Target sequence, a Knr4/Smi1-like domain-containing protein from Micromonospora: MAQEAVGRPLPPDLRAWWLYADGARFGPHVGDSGWLIPPGFVPYSIAEALKIRRLWMDVAREIGPLEQLEAFVDAENNRPAGTACHTWLPAWMPVATNHGGGNLFVDLRGGPQYGCVMEFYRDAGALAEPAWNDVAAMLYDIADRLTENEAQLDQAGLLYWQ

Starting binder, a 91-residue minibinder: MSERVELFFKIVALLFLASQLASSEDKGKLSEEALEKARETKKAFRELDKDMSPEDFDEFEEEYLEQRRKNPDYNLDDFNKLIQKFIKKLS

Modelled complex:
């Protein structure tokens, strides 16, 4: 489903994450993973990820002459994974949101950093360096921080990070 | 463990730790009891993994996913029961 929508293979760690977690739900409230991913991101389910990817691609298309945008996007979509871009690219699969215009995404472009986790902000585009080398590294970091008691709960019982 | 099995266990362990934290009366702090239970579960799963063929893991994974889907409150005790079931089955 998600692989078909992007037209690129998904890395095994992302597939496993969605297979076992699919938007991770725990706690007393509907939709509650809390801010599971430091510093303050909530994981998407597969369905949410696909909806948000479509939304970001639609937003990208609103920014100027269609012909020039298509050529630019095609060029950037063929650059190596892990490289920055101010516009959402088709090869980017969102995986989490901070509910404030920020998204984490897995970069499915080719190269040594295929499958890295990147940050995207509407006003800044993708940041220049990956937040994690891959989804597995992100998940291991979260697990380590949980066992070190770095997380907290707010009044609603939602997990967050200091 | 194979990369596949290690990834499975790390993700599942993460979900249980987060769930325990979210339900903790100690305001998001994992107790030593909770951490010890997690370590005991890891030890049991590592023992199970020693005897699992890839086909055995396929069966374990399938049953885990089915149990999880049927029970939204699936917890660490439920997971331990599944581990023990398969330890016994493969012994």
């Amino acid at each position: 489903m998600a692989q078909e929508a992007v037209g690129r293979p998904l890395p095994p760690d992302l597939r496993a994450w969605w297979l076992y977690a699919d938007g991770a739900r725990f706690g007393p409230h509907v939709g509650d993973s809390g801010w599971l991913i430091p510093p303050g991101f909530v994981p998407y389910s597969i369905a949410e990820a696909l909806k948000i990817r479509r939304l970001w691609m639609d937003v990208a298309r609103e920014i100027g002459p269609l012909e020039q945008l298509e050529a630019f996007v095609d060029a950037e979509n063929n650059r190596p994974a892990g490289t920055a871009c101010h516009t959402w690219l088709p090869a980017w699969m969102p995986v989490a949101t901070n509910h404030g215009g920020g998204n984490l995404f897995v970069d499915l472009r080719g190269g040594p950093q295929y499958g890295c986790v990147m940050e995207f902000y509407r006003d800044a585009g993708a940041l220049a360096e990956p937040a994690w080398n891959d989804v597995a590294a992100m998940l291991y970091d979260i697990a380590d921080r949980l066992t070190e008691n770095e997380a907290q709960l707010d009044q609603a019982g939602l997990l967050y990070w200091q | 463990m194979s990369e596949r099995v290690e990834l499975f266990f790390k993700i599942v362990a993460l979900l249980f730790l987060a769930s325990q934290l979210a339900s903790s009366e100690d305001k998001g702090k994992l107790s030593e009891e909770a951490l010890e239970k997690a370590r005991e579960t890891k030890k049991a799963f590592r023992e199970l993994d020693k005897d699992m063929s890839p086909e055995d893991f396929d069966e374990f994974e399938e049953e885990y996913l089915e149990q999880r889907r049927k029970n939204p409150d699936y917890n660490l005790d439920d997971f331990n029961k599944l581990i023990q079931k398969f330890i016994k089955k493969l012994s």

The site is largely hydrophobic, with target W17, Y20, L139 and I142 on helices, F26 on a loop, and L153 and L159 on strands. The binder lays its first helix along this surface, while its third helix meets target L19 and Y20. All structures and binding effects here are computed estimates that experiments would have to confirm.

## Round 1: L14I

What happens when L14I moves a side-chain branch closer to the backbone in the binder's first helix?

Result: The variant comes out ahead in the prediction. I14 keeps leucine's contacts with target L139, I142 and A143 and adds L36 and L146, suggesting that its shape fits this hydrophobic patch better. Binder L7, K10 and L21 also gain contacts. This becomes the parent sequence, the best design so far.

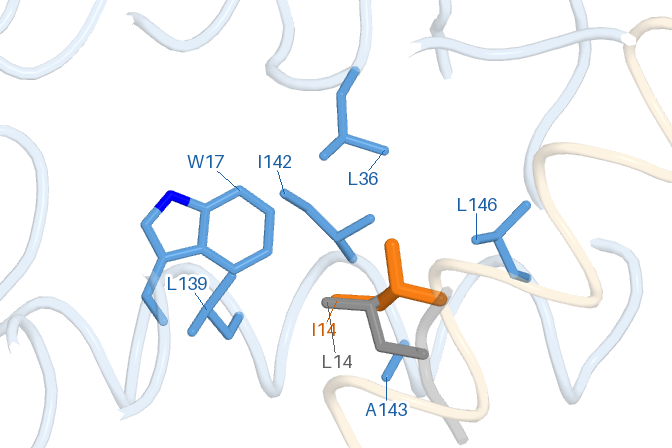
L14I beside target L36, L139, I142 and L146, with the old side chain gray, the new one orange and target residues blue. Throughout, dashed lines are the polar contacts of just the one model drawn; a bond that most other predictions lack is treated as absent in the text.

## Round 2: K10S

How does K10S, a small polar substitution in the first helix, compare?

Result: It ranks about level, and the parent stays. Serine still touches target Y140 but gives up lysine's contact with A143 and salt bridge to D144, so these apparently add little.

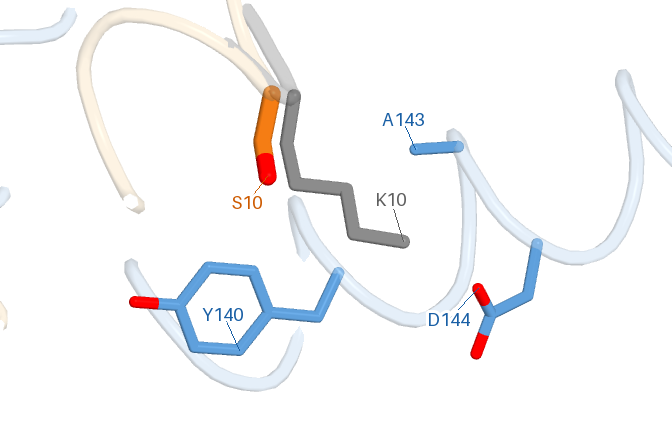
K10S with target Y140, A143 and D144.

## Round 3: A22K

What does A22K do by placing a positive charge at the end of the first helix?

Result: The prediction is essentially unchanged. Alanine only grazes target L153, whereas lysine forms a salt bridge with target D32 and rests against W35. The cost of desolvating the charges may cancel the gain. The parent stays.

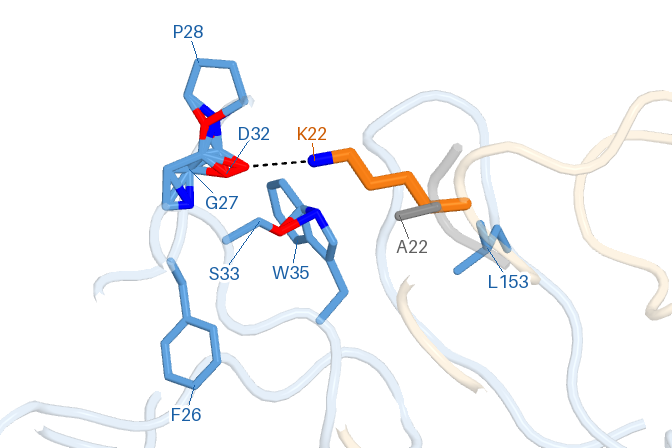
A22K near target D32, W35 and L153.

## Round 4: A22K/I87K

What if A22K is joined by I87K in the binder's fourth helix?

Result: This pair ranks far worse. K22 lies against target L153 without the salt bridge, and binder K10 and A18 lose target A143 and F26, respectively. Position 87 has no lasting target contact in either form. Since A22K alone is neutral, suspicion falls on I87K, which may disturb the binder's own packing.

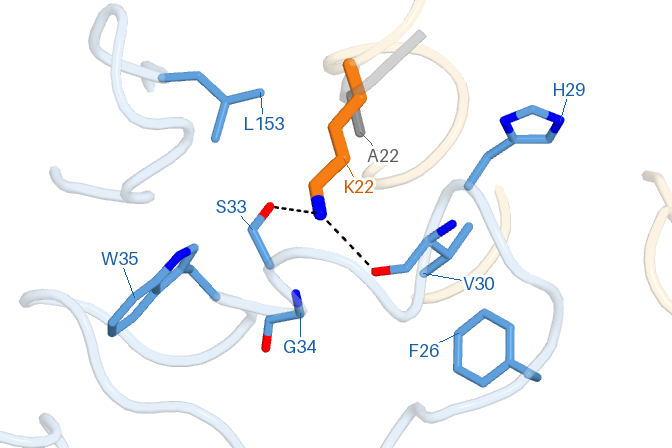
A22K near target F26, W35 and L153.

## Round 5: G28L/E61D

How does the binder respond to G28L in the loop after its first helix, plus E61D in its third?

Result: It is much less likely to bind, by the model, and cannot be placed reliably. In the parent, G28 skims target A151, Q152 and L153, while E61 hydrogen-bonds to target Y20. Leucine could crowd the loop and the shorter aspartate could strain that bond, but the effects cannot be separated.

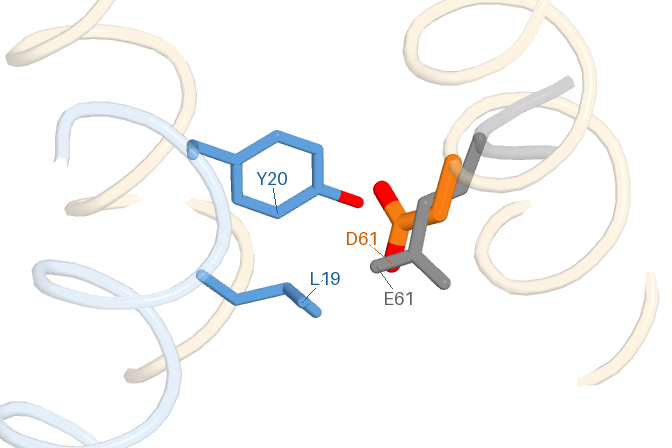
E61D with target L19 and Y20.

## Round 6: K10E/I11Y

What follows from K10E/I11Y, a charge reversal and an aromatic ring in the first helix?

Result: The variant falls far behind in the prediction. E10 keeps target Y140 but loses A143 and the D144 salt bridge. Y11 retains target W17 and Y20, trading A16 and L139 for A21, and binder L15 and A18 lose contacts too. Tyrosine may be too bulky, and glutamate may repel target D144; either could contribute.

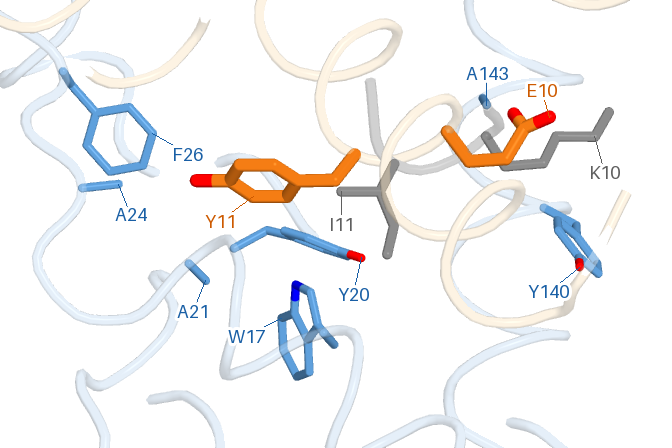
K10E/I11Y with target W17, Y20, A21 and Y140.

## Round 7: L35F

What is the effect of L35F in the binder's second helix?

Result: A far weaker binder is expected, with no dependable placement on the target. Leucine sits against target T147 and N149. The larger, rigid ring may not fit there or may disrupt the binder's helix packing.

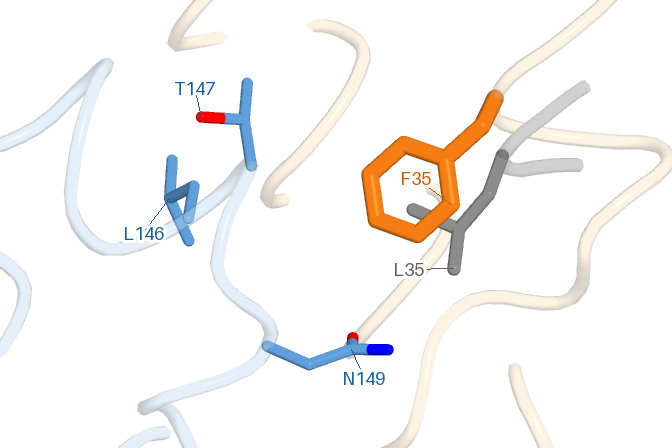
L35F near target L146, T147 and N149.

## Round 8: G28L/K29R

How do the neighboring loop substitutions G28L/K29R fare?

Result: They are markedly inferior by the score. L28 only brushes target L153 and Q155, and R29 loses lysine's light touch on target Q152. Both G28L variants fare poorly, hinting that this loop needs glycine's small size or flexibility.

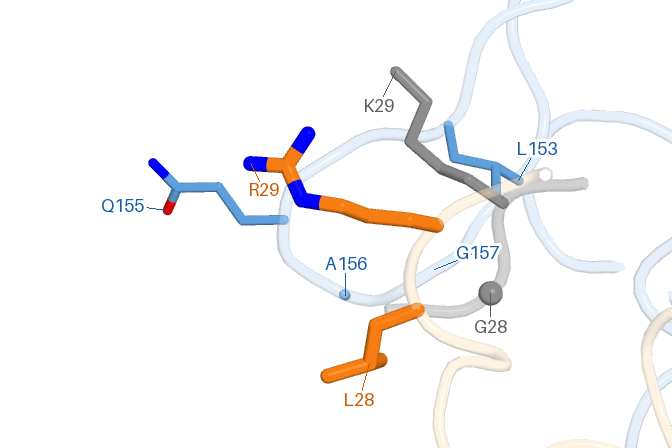
G28L/K29R near target L153 and Q155, with the old binder superimposed on the new pose.

## Round 9: I14A/D78G

What happens when I14A trims the first helix and D78G puts glycine in the fourth?

Result: The design ranks far worse, and its position on the target becomes uncertain. Alanine probably cannot fill the space that I14 occupies among target L36, L139, I142, A143 and L146. Binder D78 has no stable target contact, but glycine could destabilize its helix, so the blame may be shared.

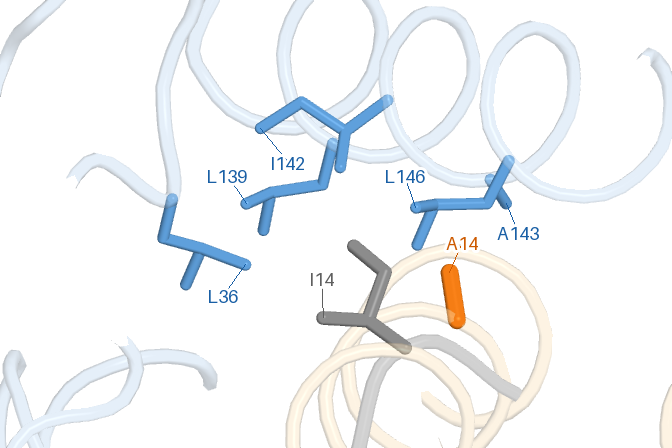
I14A with target L36, L139, I142, A143 and L146.

## Round 10: K10A/A22K

What does K10A/A22K do by removing one lysine from the first helix and adding another?

Result: The pair is expected to make a stronger binder. A10 keeps target Y140 while losing A143 and D144, K22 forms a salt bridge with target D32, and binder L7 gains target L139. Alanine's preference for helices may help, but K10A is not tested alone and A22K alone is neutral, so neither earns sole credit. Both join L14I in the parent sequence.

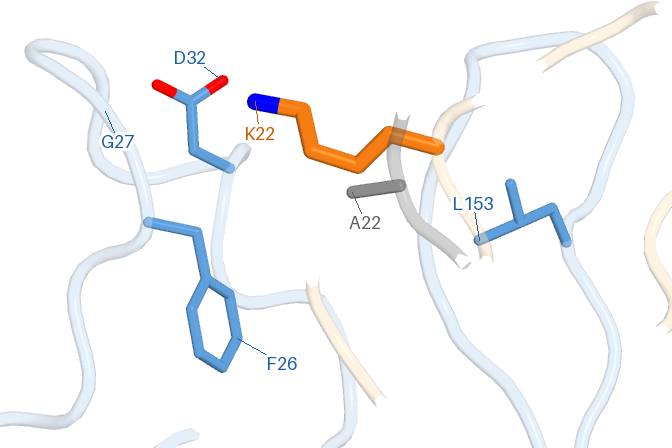
A22K with target F26, D32 and L153.

## Round 11: L15I

How does L15I, another change of branching in the first helix, compare?

Result: It comes out behind in the prediction. Leucine touches target A21, A24 and F26, but isoleucine keeps only F26. Binder A18 loses target F26 and binder L65 loses target Y20, although K22 picks up target W35. This spot seems to suit leucine's more distant branch.

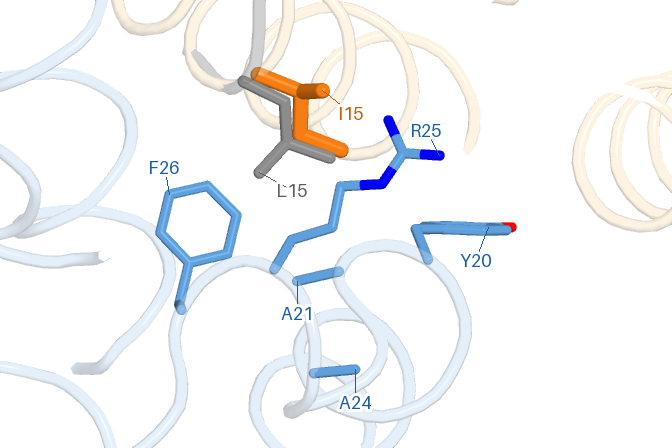
L15I with target A21, A24 and F26.

## Round 12: G28M

What does G28M, a flexible hydrophobic substitution in the loop, do on its own?

Result: The model finds binding much less likely. Methionine settles against target L153, but binder I11, L21 and K29 lose target A16, A151 and Q152, respectively. This isolates position 28 and suggests that a large side chain there shifts the binder's seating.

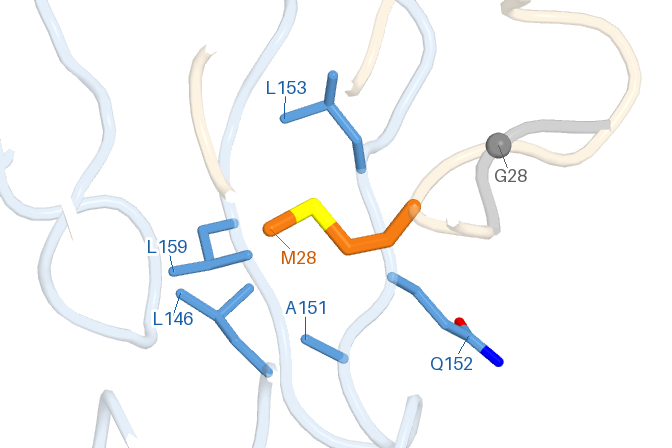
G28M near target A151, Q152 and L153.

## Round 13: E61D/L65Y

What comes of changing the third helix with E61D/L65Y?

Result: The variant is far inferior by the score. D61 preserves the hydrogen bond and packing with target Y20. Y65 keeps target L19 but loses leucine's contact with Y20, and binder K29 loses target Q152. Tyrosine may fit poorly, though E61D is not cleared, since both variants carrying it fall sharply.

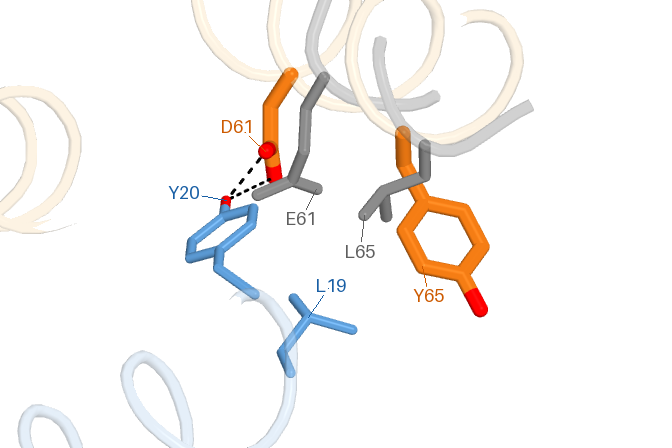
E61D/L65Y with target L19 and Y20.

## Round 14: L21M/S23F

How does L21M/S23F fare where the first helix runs into the loop?

Result: It ranks worse than the parent. M21 keeps target A151 and L153 but exchanges L159 for Q152. F23 reaches target P28, where serine has no lasting contact, while binder A18 and K29 lose target F26 and Q152, respectively. The new contacts apparently do not offset the losses.

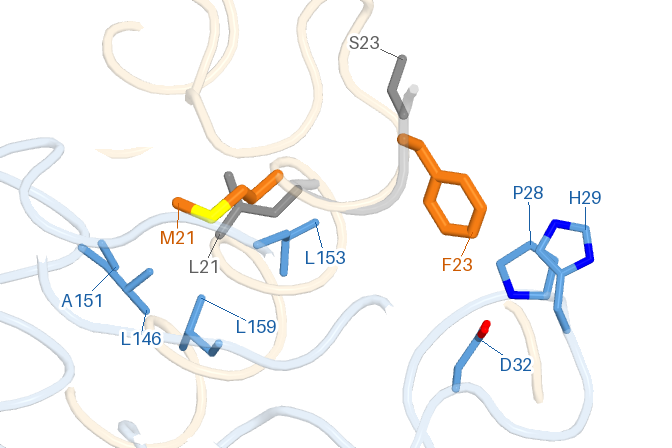
L21M/S23F near target P28, A151, L153 and L159.

## Round 15: L7K/E61A

What happens with L7K in the first helix and E61A in the third?

Result: The prediction puts this pair far behind and gives no trustworthy binding arrangement. L7 lies against target D13, A16, A136 and L139, a mostly nonpolar setting that probably suits lysine poorly. Alanine at 61 cannot make the side-chain hydrogen bond to target Y20. Either change could explain the drop.

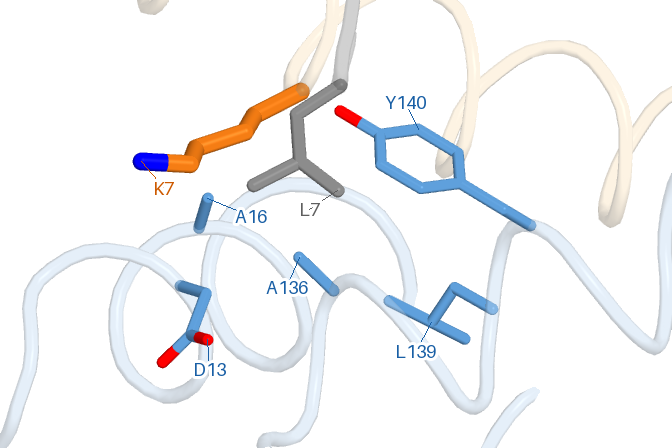
L7K near target D13, A16, A136 and L139, with the variant superimposed on the earlier design's pose.

## Round 16: L17F/L30M

What is the effect of replacing leucines in the first helix and loop through L17F/L30M?

Result: A weaker binder is expected. F17 adds target T147 to leucine's contact with L146, but M30 loses the backbone hydrogen bond to target N149. Binder L7, A18 and L21 also shed contacts. A side-chain change affects a backbone bond only indirectly, so the loop has probably moved.

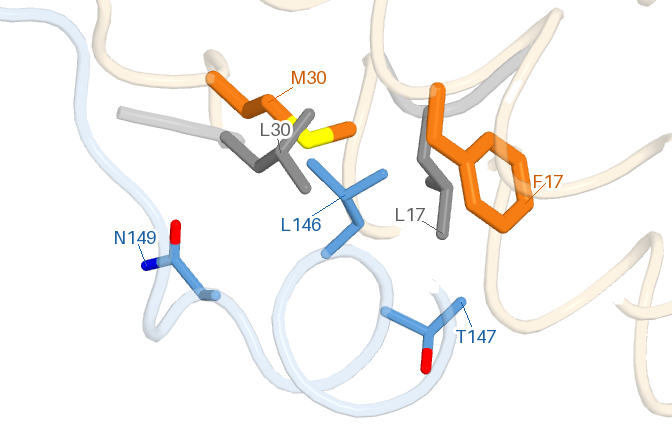
L17F/L30M with target L146, T147 and N149.

## Round 17: E3F/G28W

What do the aromatic substitutions E3F/G28W do at the start of the first helix and in the loop?

Result: They rank far worse. F3 trades glutamate's faint contact with target Y140 for A136, and W28 leans on target L153, but binder L7, A18 and K29 lose target L139, F26 and Q152, respectively. This fits the other replacements of G28, although E3F may contribute.

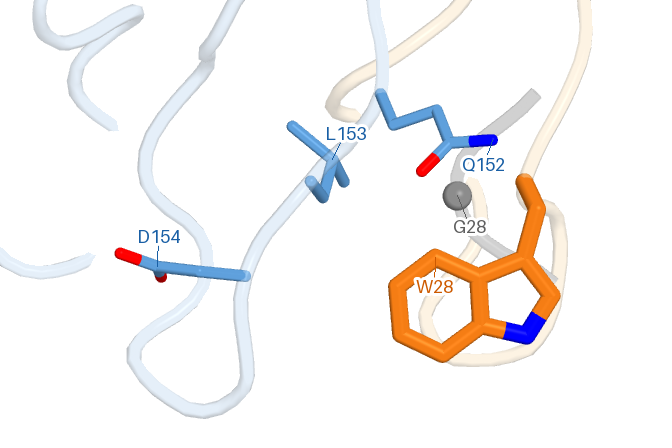
G28W near target Q152, L153 and D154.

## What the predictions favor

The best design carries K10A/L14I/A22K. It ranks far better than the start, and its interface is predicted with confidence.

Final binder sequence: MSERVELFFAIVAILFLASQLKSSEDKGKLSEEALEKARETKKAFRELDKDMSPEDFDEFEEEYLEQRRKNPDYNLDDFNKLIQKFIKKLS

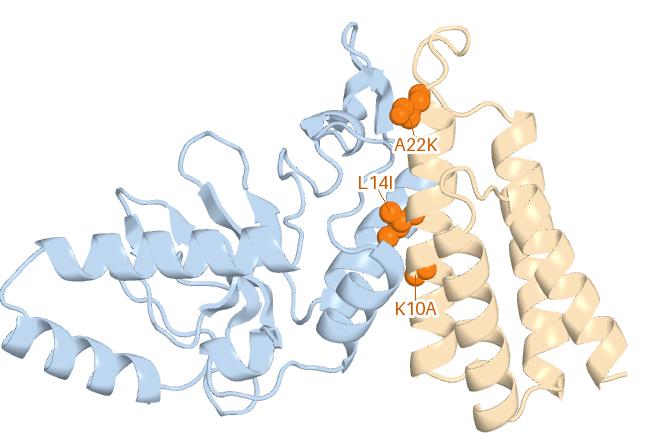
The final complex, with the target pale blue, the binder pale orange and side chains that differ from the start as orange spheres.

The predictions favor a first helix with closely fitted aliphatic side chains: L7 and I11 around target A16 and L139, I14 among target L36, I142 and L146, L15 against target A21, A24 and F26, and L21 on the target's strands. Shape matters, since isoleucine is preferred at binder position 14 and leucine at 15. Binder A18 sits against target F26, a contact that many poorer variants lose.

At the edges, binder A10 and K22 are favored together, with the lysine facing target D32. The model also supports keeping binder E61 and L65 around target Y20, where binder R68 adds backbone hydrogen bonds, although these positions are changed only in pairs or not at all. The loop is best left with G28 and with the L30 backbone bond to target N149.

The clearest things to avoid are large side chains at binder position 28, phenylalanine at 35 and, less certainly, a charge at 87. In these predictions, new contacts from added bulk do not repay the loss of existing fit.